Substitutions in a minibinder against a GNAT family N-acetyltransferase

The target is a GNAT family N-acetyltransferase from the Terrabacteria group, or possibly one domain of it.

Target sequence: MVTLRALSPDDAPALARVYSGASTRHTTGKPLTLDQAHDKIRTALARAAETPRAQWSWGILTDDELIGLIALRRRAPSMGTISYILREDSWDNGYATLAADQVVSIAFTTAGLNRLEAMHHPDNPASGRVLIKAGFTRVGTSDRHTDDGTTVPYQTYALQKP

Starting binder sequence: MDDDLTDEELLRVAKEFKKKKGITDDDLSYKEQKEFHKFLIKKLGKEISEETFLSSPKFRGLFNDFNA

Co-folded model of the target and the binder:
């Protein structure tokens, strides 16, 4: 069982631990420092205060321990994207799917969105399975150009409100 | 309307915008995307509606959000 809770500045140490090890491979590429974790929370809180609301960010908790982050970001008036990261020692327990199911429900109800999109690095097919279990359908690829000159065909998914 | 823009040119303009606005996050918020739309029109002299800009996969590629 997982619960979602809004982030607070006191969560920065736990968030830095989420952004360590293998979880960073296709996200930040390196561990976050404590200061960077504070900055990530500060940015999320600022974006949550926009009108219309631009971002919802939650800690993913099991047994009252923060083990990950899931976010919903507005991209257009009625469309948003979701993303998540789990601490490596929490992988393969279904936690990402349980968190995504809750966010999909929030997105289509209180957030007032009618379409969600998500993407994952092609070398992370486990994320694709999470998205499928949460009801997303694969819709294609989106090339991302990195600073080192490479192009990565991110796998893209969508979910329309029923 | 945006068919003349290369991904490289778009990324360069986006980096300029972020630097000018003091944005250190990899992503742009919804408000910042709308501000970037205005910046892009002014910088390049192109006319792109806000709706077309926000819905375009080409411009959404500025969102560096990944699933783990």

All structures and changes in binding described here are computational predictions, and none has been checked by experiment.

Step 1. The starting design, our first baseline, receives L11H and F63L. Leu11, in the binder's first helix, only grazes the target's His145, and the loop residue Phe63 has no lasting contact. The predicted effect is negative. His11 hydrogen-bonds to the His145 backbone and Leu63 lies against the target's Arg75, but the binder's Asp65 trades its salt bridge with Arg73 for one with Arg75. The rearrangement may cost more than the new contacts return, and neither substitution is kept.

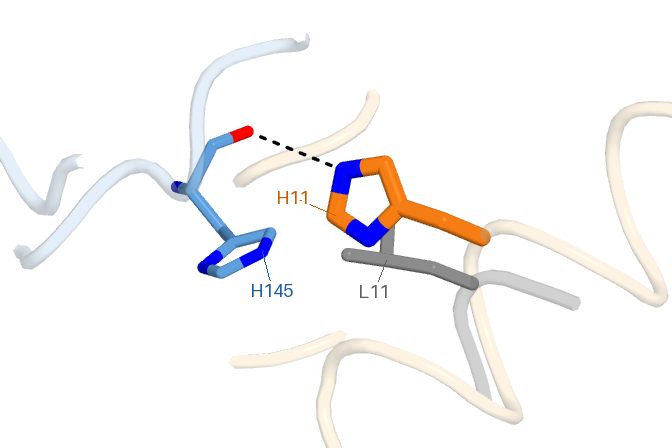
L11H beside the target's His145, with the old side chain in gray, the new one in orange and target residues in blue. Here and below, any dashes link polar atoms that lie close in one sampled model; the text goes by what most predictions agree on, which may be fewer bonds.

Step 2. R60N and D65F replace two charged residues. Arg60, in the fourth helix, touches the target's Met79 and pairs with Glu117, while Asp65, in the final loop, pairs with the target's Arg73. This variant is predicted to bind far more weakly. It cannot be placed reliably on the target, so there are no new contacts to read. Removing both salt bridges is a plausible cause, and the baseline stays.

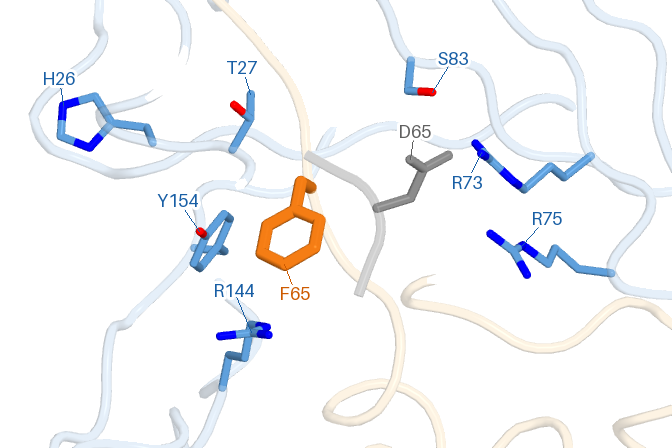
D65F with target residues including Arg73, Arg75 and Arg144.

Step 3. D27E lengthens an acidic loop residue by one methylene. Asp27 forms salt bridges with the target's Arg73 and Arg75, and its backbone hydrogen-bonds to Arg47. The substitution is expected to reduce affinity sharply and is dropped. Again the binding mode is uncertain. Since the charge is unchanged, the site probably depends on aspartate's shorter reach or on the loop shape it supports.

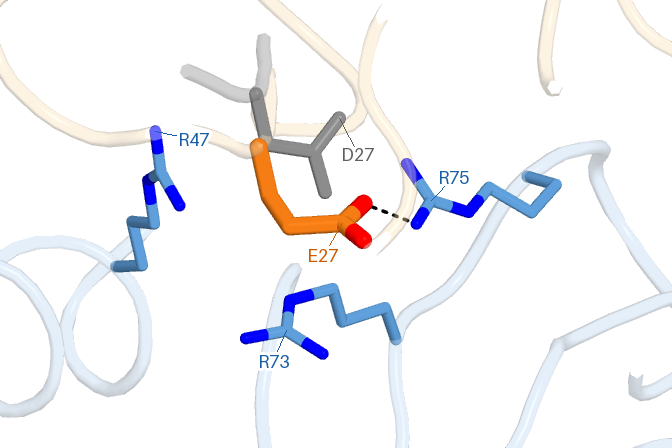
D27E among the target's Arg47, Arg73 and Arg75.

Step 4. E32L is combined with N67D. Glu32, in the second helix, pairs with the target's Arg47. Near the C-terminus, Asn67 rests against the target's Ser83 and Tyr84 and hydrogen-bonds with Met119, Asn124 and Ser127. Predicted binding is essentially unchanged, so the baseline stands. Leu32 makes no stable contact and Asp67 touches only the target's His120. New salt bridges, from the binder's Asp27 to Arg47 and Asp65 to Arg75, may make up for the losses.

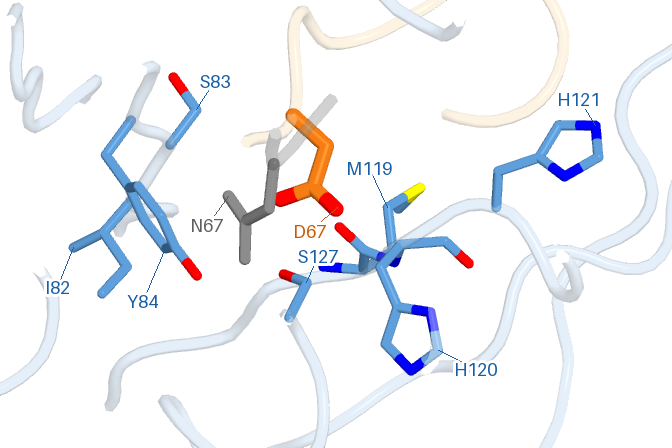
N67D near the target's Tyr84, Met119, His120 and Ser127.

Step 5. S55Y puts an aromatic ring in the third helix, where Ser55 has no regular partner on the target. The predicted effect is positive. Tyr55 settles against the target's Ala76 and Met79, probably covering nonpolar surface that serine is too short to reach. This design becomes the baseline.

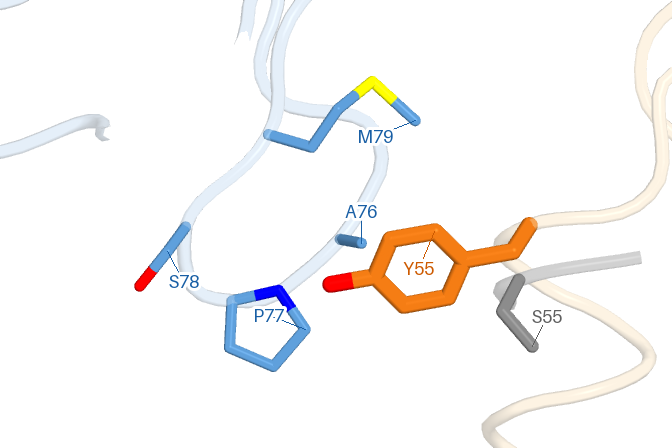
S55Y alongside the target's Ala76, Pro77, Ser78 and Met79.

Step 6. N64Y replaces a residue of the final loop that just brushes the target's Arg144. The expected affinity hardly moves. Tyr64 lies against the target's Arg75, Thr81 and Met119, and its backbone hydrogen-bonds to Arg144, but the binder's Leu54 and Tyr55 both lose touch with Ala76. One patch seems to be gained at the expense of another, and the substitution is not adopted here.

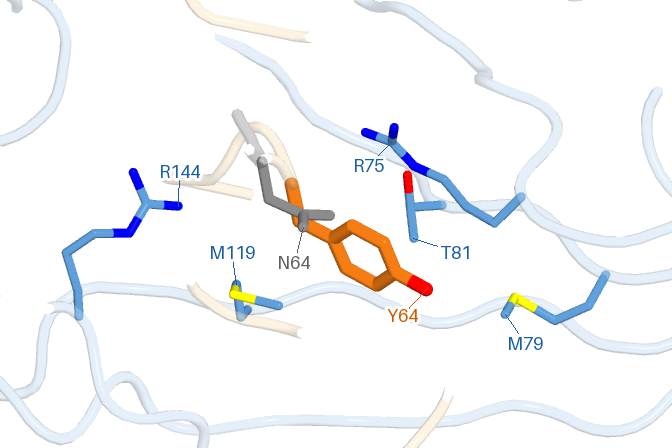
N64Y with the target's Arg75, Thr81, Met119 and Arg144.

Step 7. N64Y returns, now with F59K. Phe59, in the fourth helix, has no consistent target contact, and Asn64 only skims Arg144. The pair is predicted to bind more tightly. Tyr64 makes the same contacts as in step 6, while Lys59 hydrogen-bonds to the backbone of the target's Arg75. The binder's Leu54 also reaches Pro77, and Tyr55 bonds to the Ser78 backbone. Because N64Y alone was neutral, Lys59 appears to make the difference, at least alongside Tyr64, perhaps by securing this edge of the interface. Both enter the baseline.

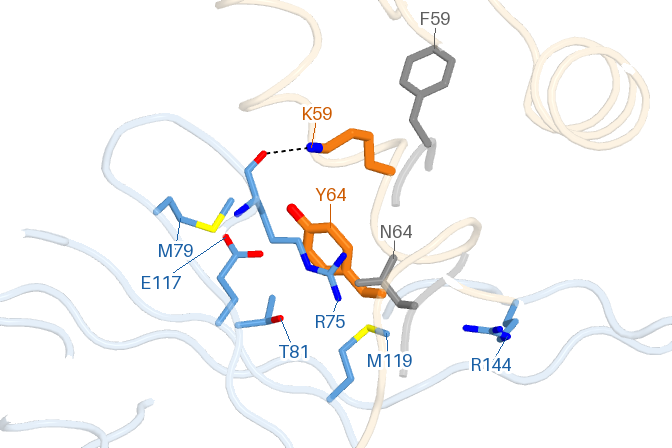
N64Y and F59K near the target's Arg75, Thr81, Glu117 and Met119.

Step 8. D65Q exchanges a carboxylate for a longer, neutral amide. In this baseline, Asp65 forms salt bridges with the target's Arg73 and Arg75 and hydrogen bonds with Thr81 and Ser83. The predicted effect is strongly negative. Gln65 merely leans on Arg73, and several binder contacts farther away also disappear. A compact negative group seems important between these arginines, so Asp65 stays.

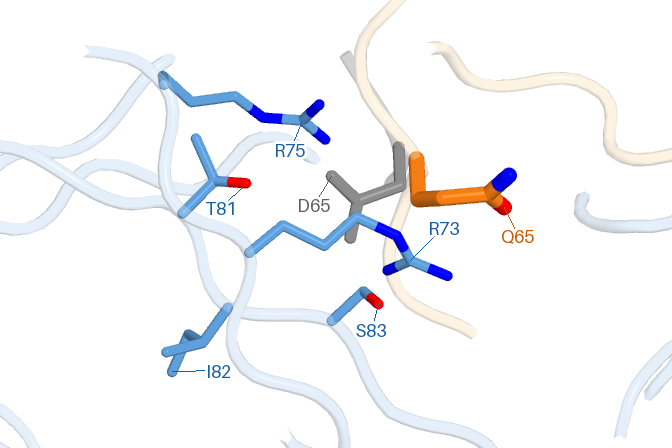
D65Q with the target's Arg73, Arg75, Thr81 and Ser83.

Step 9. K59Q and D65Y alter the lysine bonded to the target's Arg75 backbone and the aspartate paired with Arg73 and Arg75. Together they are expected to reduce affinity, and both are set aside. Gln59 finds no steady partner, while Tyr65 lies against the target's Met119, Arg144 and Tyr154. That packing may partly offset the missing salt bridges, which would fit a milder loss than with Gln65.

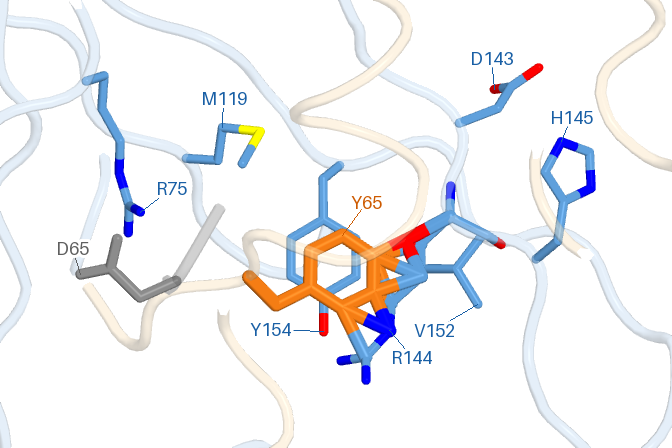
D65Y near the target's Arg75, Met119, Arg144 and Tyr154.

Step 10. K31N changes a second-helix residue that holds the target's Glu50 through a backbone hydrogen bond. The predicted effect is neutral. Asn31 preserves that bond and adds a side-chain hydrogen bond and some packing with Glu50. The new bond may simply be worth little when water competes for it, and the baseline keeps Lys31.

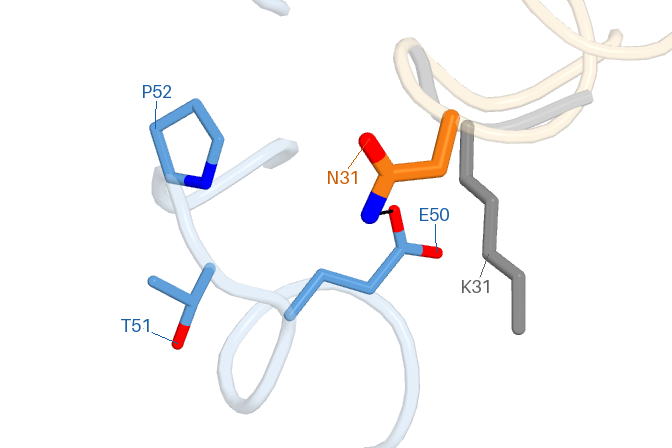
K31N beside the target's Glu50, Thr51 and Pro52.

Step 11. Y64Q comes with A68L. Tyr64 covers the target's Arg75, Thr81 and Met119, while the terminal Ala68 makes a backbone hydrogen bond with Tyr84 and touches Ile85. The variant is predicted to bind about as well as the baseline and is not retained. Gln64 hydrogen-bonds to the target's Arg144, and Leu68 rests against Tyr84 and Ser127. The binder's Phe63 now contacts Arg75, suggesting that a neighboring ring can partly stand in for Tyr64.

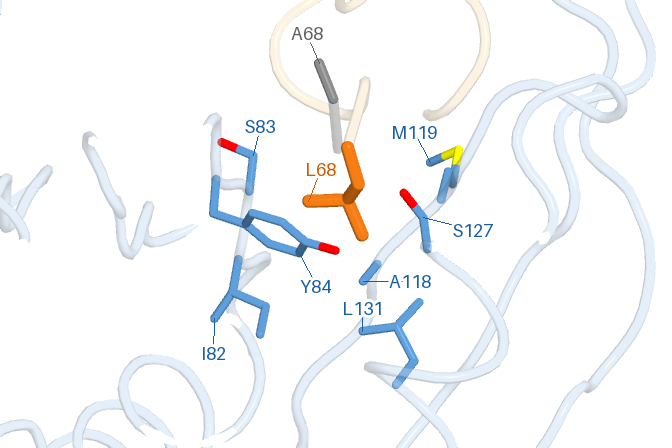
A68L with the target's Tyr84, Met119, Ser127 and Leu131.

Step 12. The substitutions are D26A and N67I. Asp26, in a loop, has only a glancing contact with the target's Arg144, while Asn67 hydrogen-bonds with Tyr84, Met119 and Ser127. The combination is expected to enhance affinity and becomes the baseline. Ala26 has no lasting target contact. Ile67 keeps the backbone bond to Met119 and nestles against Ser83, Tyr84, Ser127 and Leu131. The binder's Phe63 also takes up the Arg75, Thr81 and Met119 patch as Tyr64 withdraws. Hydrophobic burial of Ile67 is an appealing explanation, but neither substitution is tested alone.

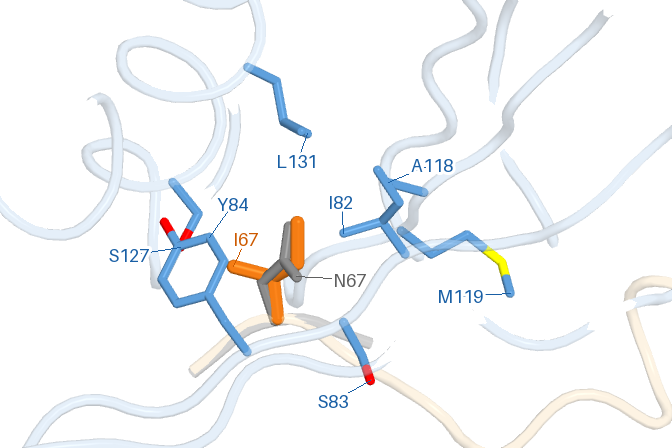
N67I among the target's Ser83, Tyr84, Ser127 and Leu131.

Step 13. L11N accompanies Y30L. Leu11 now rests against the target's His145, and Tyr30, in the second helix, fits among Pro52, Ala54, Arg74, Arg75 and Ala76. Much weaker binding is predicted, and the baseline is unchanged. Asn11 scarcely reaches His145, Leu30 retains only Arg74, and the binder's Lys31 loses its bond to Glu50. Leucine probably cannot fill the space of the flat ring, though L11N may contribute too.

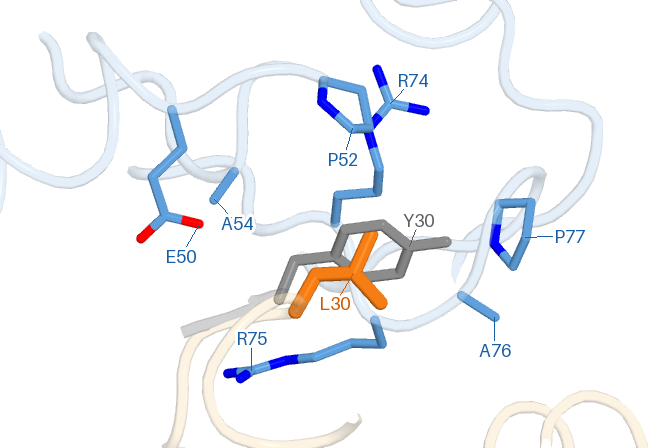
Y30L with the target's Pro52, Ala54, Arg74, Arg75 and Ala76.

Step 14. D7S is paired with R60E. Asp7, in the first helix, hydrogen-bonds to the target's His145. Arg60 pairs with Glu117 and lies against Ser142 and Thr156, though it is also near the like-charged Arg115. The predicted effect is heavily negative, and both are discarded. Ser7 loses His145, Glu60 only brushes Arg144, and the binder shifts on the target. Placing an acid near Glu117 is the likelier culprit, since the baseline from step 7 managed without the Asp7 contact, but the two are not separated.

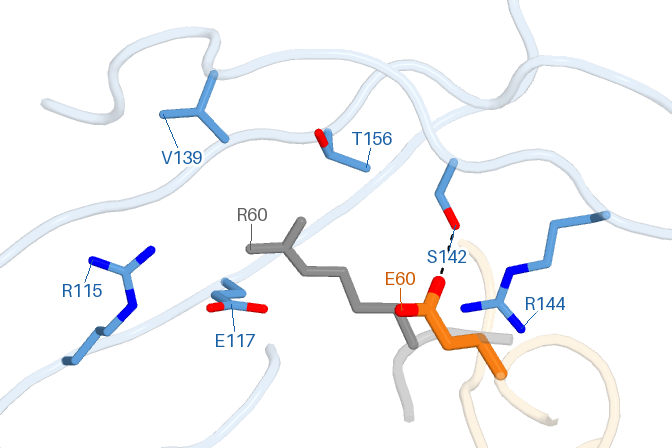
R60E near the target's Arg115, Glu117, Ser142 and Thr156.

Step 15. Y30D puts a small acid in place of the ring lodged between the target's Pro52, Ala54 and the Arg74 to Ala76 stretch. This is expected to reduce affinity greatly. Asp30 makes no stable contact, the binder moves, and the backbone bonds from its Leu28 to Arg75 and Lys31 to Glu50 are lost. Despite the nearby arginines, this site appears to need ring packing more than negative charge. Tyr30 remains.

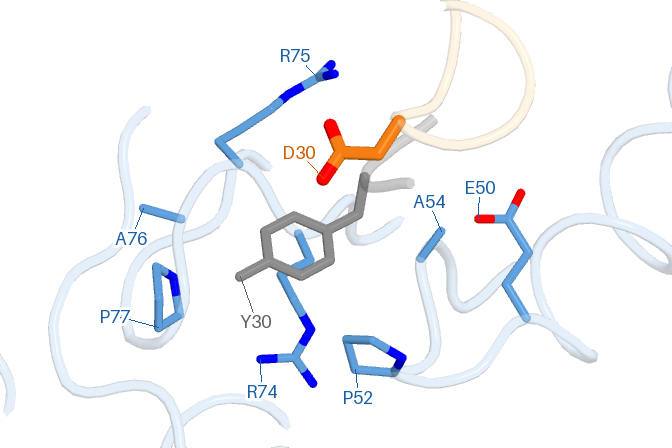
Y30D beside the target's Pro52, Ala54, Arg74 and Arg75.

Step 16. K59W and D65Y introduce two aromatics, replacing the lysine bonded to the target's Arg75 backbone and the aspartate that engages Arg73, Arg75 and Thr81. The design is predicted to bind more weakly and is not kept. Trp59 has no regular contact, Tyr65 lies against the target's Arg144 and Tyr154, and the binder's Phe63 loses Arg75 and Thr81. As in step 9, added bulk seems a poor substitute for these polar interactions.

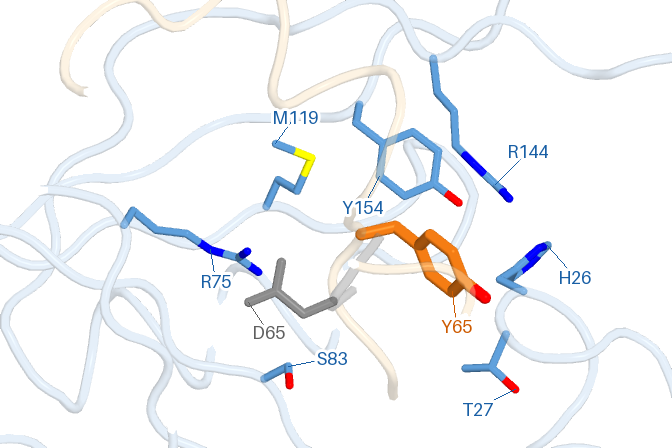
D65Y with the target's Arg75, Ser83, Arg144 and Tyr154.

Step 17. Y55L replaces the tyrosine that now spans the target's Ala76, Pro77 and Met79 and hydrogen-bonds to the Ser78 backbone. Here the predicted effect is negative, so Tyr55 stays. Leu55 touches only Ala76. Together with step 5, this suggests that hydrophobicity alone is insufficient and that tyrosine's reach, perhaps helped by its hydroxyl, suits the site.

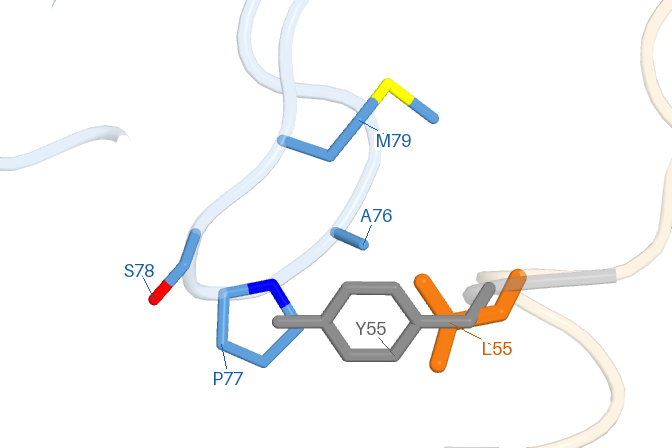
Y55L against the target's Ala76, Pro77, Ser78 and Met79.

Step 18. D7T and S29Y change the aspartate bonded to the target's His145 and a loop serine that touches Arg47 and hydrogen-bonds to Glu50. They are expected to reduce affinity and are not carried forward. Thr7 hardly reaches His145. Tyr29 lies against Arg47 and Arg73, but the binder's Asp25 and Asp27 lose their bonds to Arg47, and Lys31 loses its bond to Glu50. The ring may crowd this polar network, although D7T could share the cost.

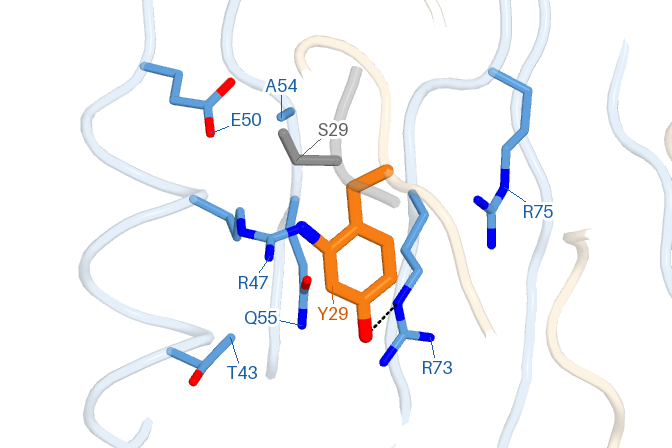
S29Y near the target's Arg47, Glu50 and Arg73.

Step 19. Y30F and Y55D alter the tyrosines on either side of the target's Ala76, Tyr30 extending to Pro52 and Ala54, and Tyr55 to Pro77 and Met79. The variant is predicted to bind much more weakly and is dropped. Phe30 only grazes the target's Arg75, Asp55 has no lasting contact, and the binder's Lys59 loses its hydrogen bond. Removing the ring at 55 may loosen the whole region, so this step cannot establish whether Tyr30 needs its hydroxyl.

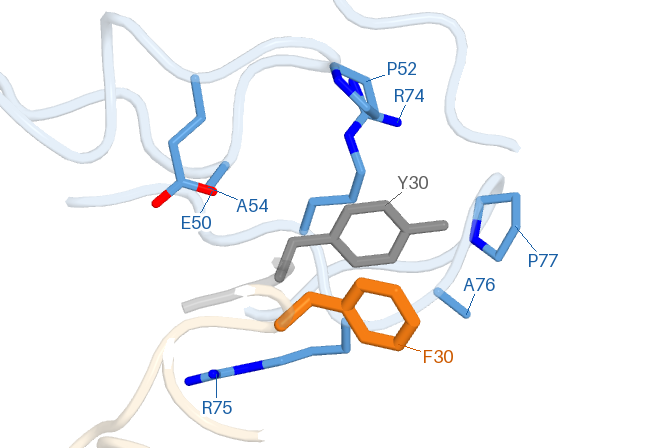
Y30F with the target's Pro52, Ala54, Arg75 and Ala76.

The best design overall is the baseline from step 12, carrying D26A, S55Y, F59K, N64Y and N67I. It is predicted to bind far more tightly than the starting design, with a confidently modelled interface.

Final binder sequence: MDDDLTDEELLRVAKEFKKKKGITDADLSYKEQKEFHKFLIKKLGKEISEETFLYSPKKRGLFYDFIA

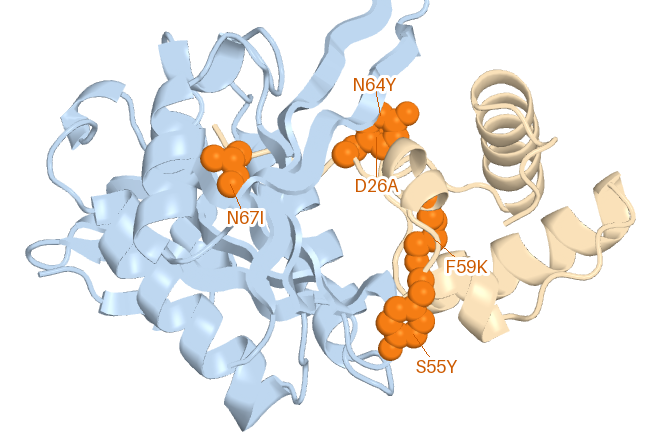
The final complex, with the target in pale blue, the binder in pale orange and the side chains that differ from the start as orange spheres.

The predictions favor a binder organized around the target's stretch from Arg73 to Met79. Aspartates at binder positions 27 and 65 engage Arg73 and Arg75, and tyrosines at 30 and 55 cover the surface around Ala76. Single substitutions support all four choices. With less certainty, the predictions also favor Lys59 for the target's Arg75 backbone, Arg60 opposite Glu117, a small polar residue at 29 beside Glu50, and hydrophobic Ile67 against Tyr84 and Leu131. Binder positions 31, 32, 64 and 68 appear more tolerant.

They argue against lengthening Asp27, neutralizing Asp65, shrinking either tyrosine at 30 or 55, and probably against an acid at 60. Extra contacts alone are no assurance of higher predicted affinity, especially when they displace interactions the binder already makes.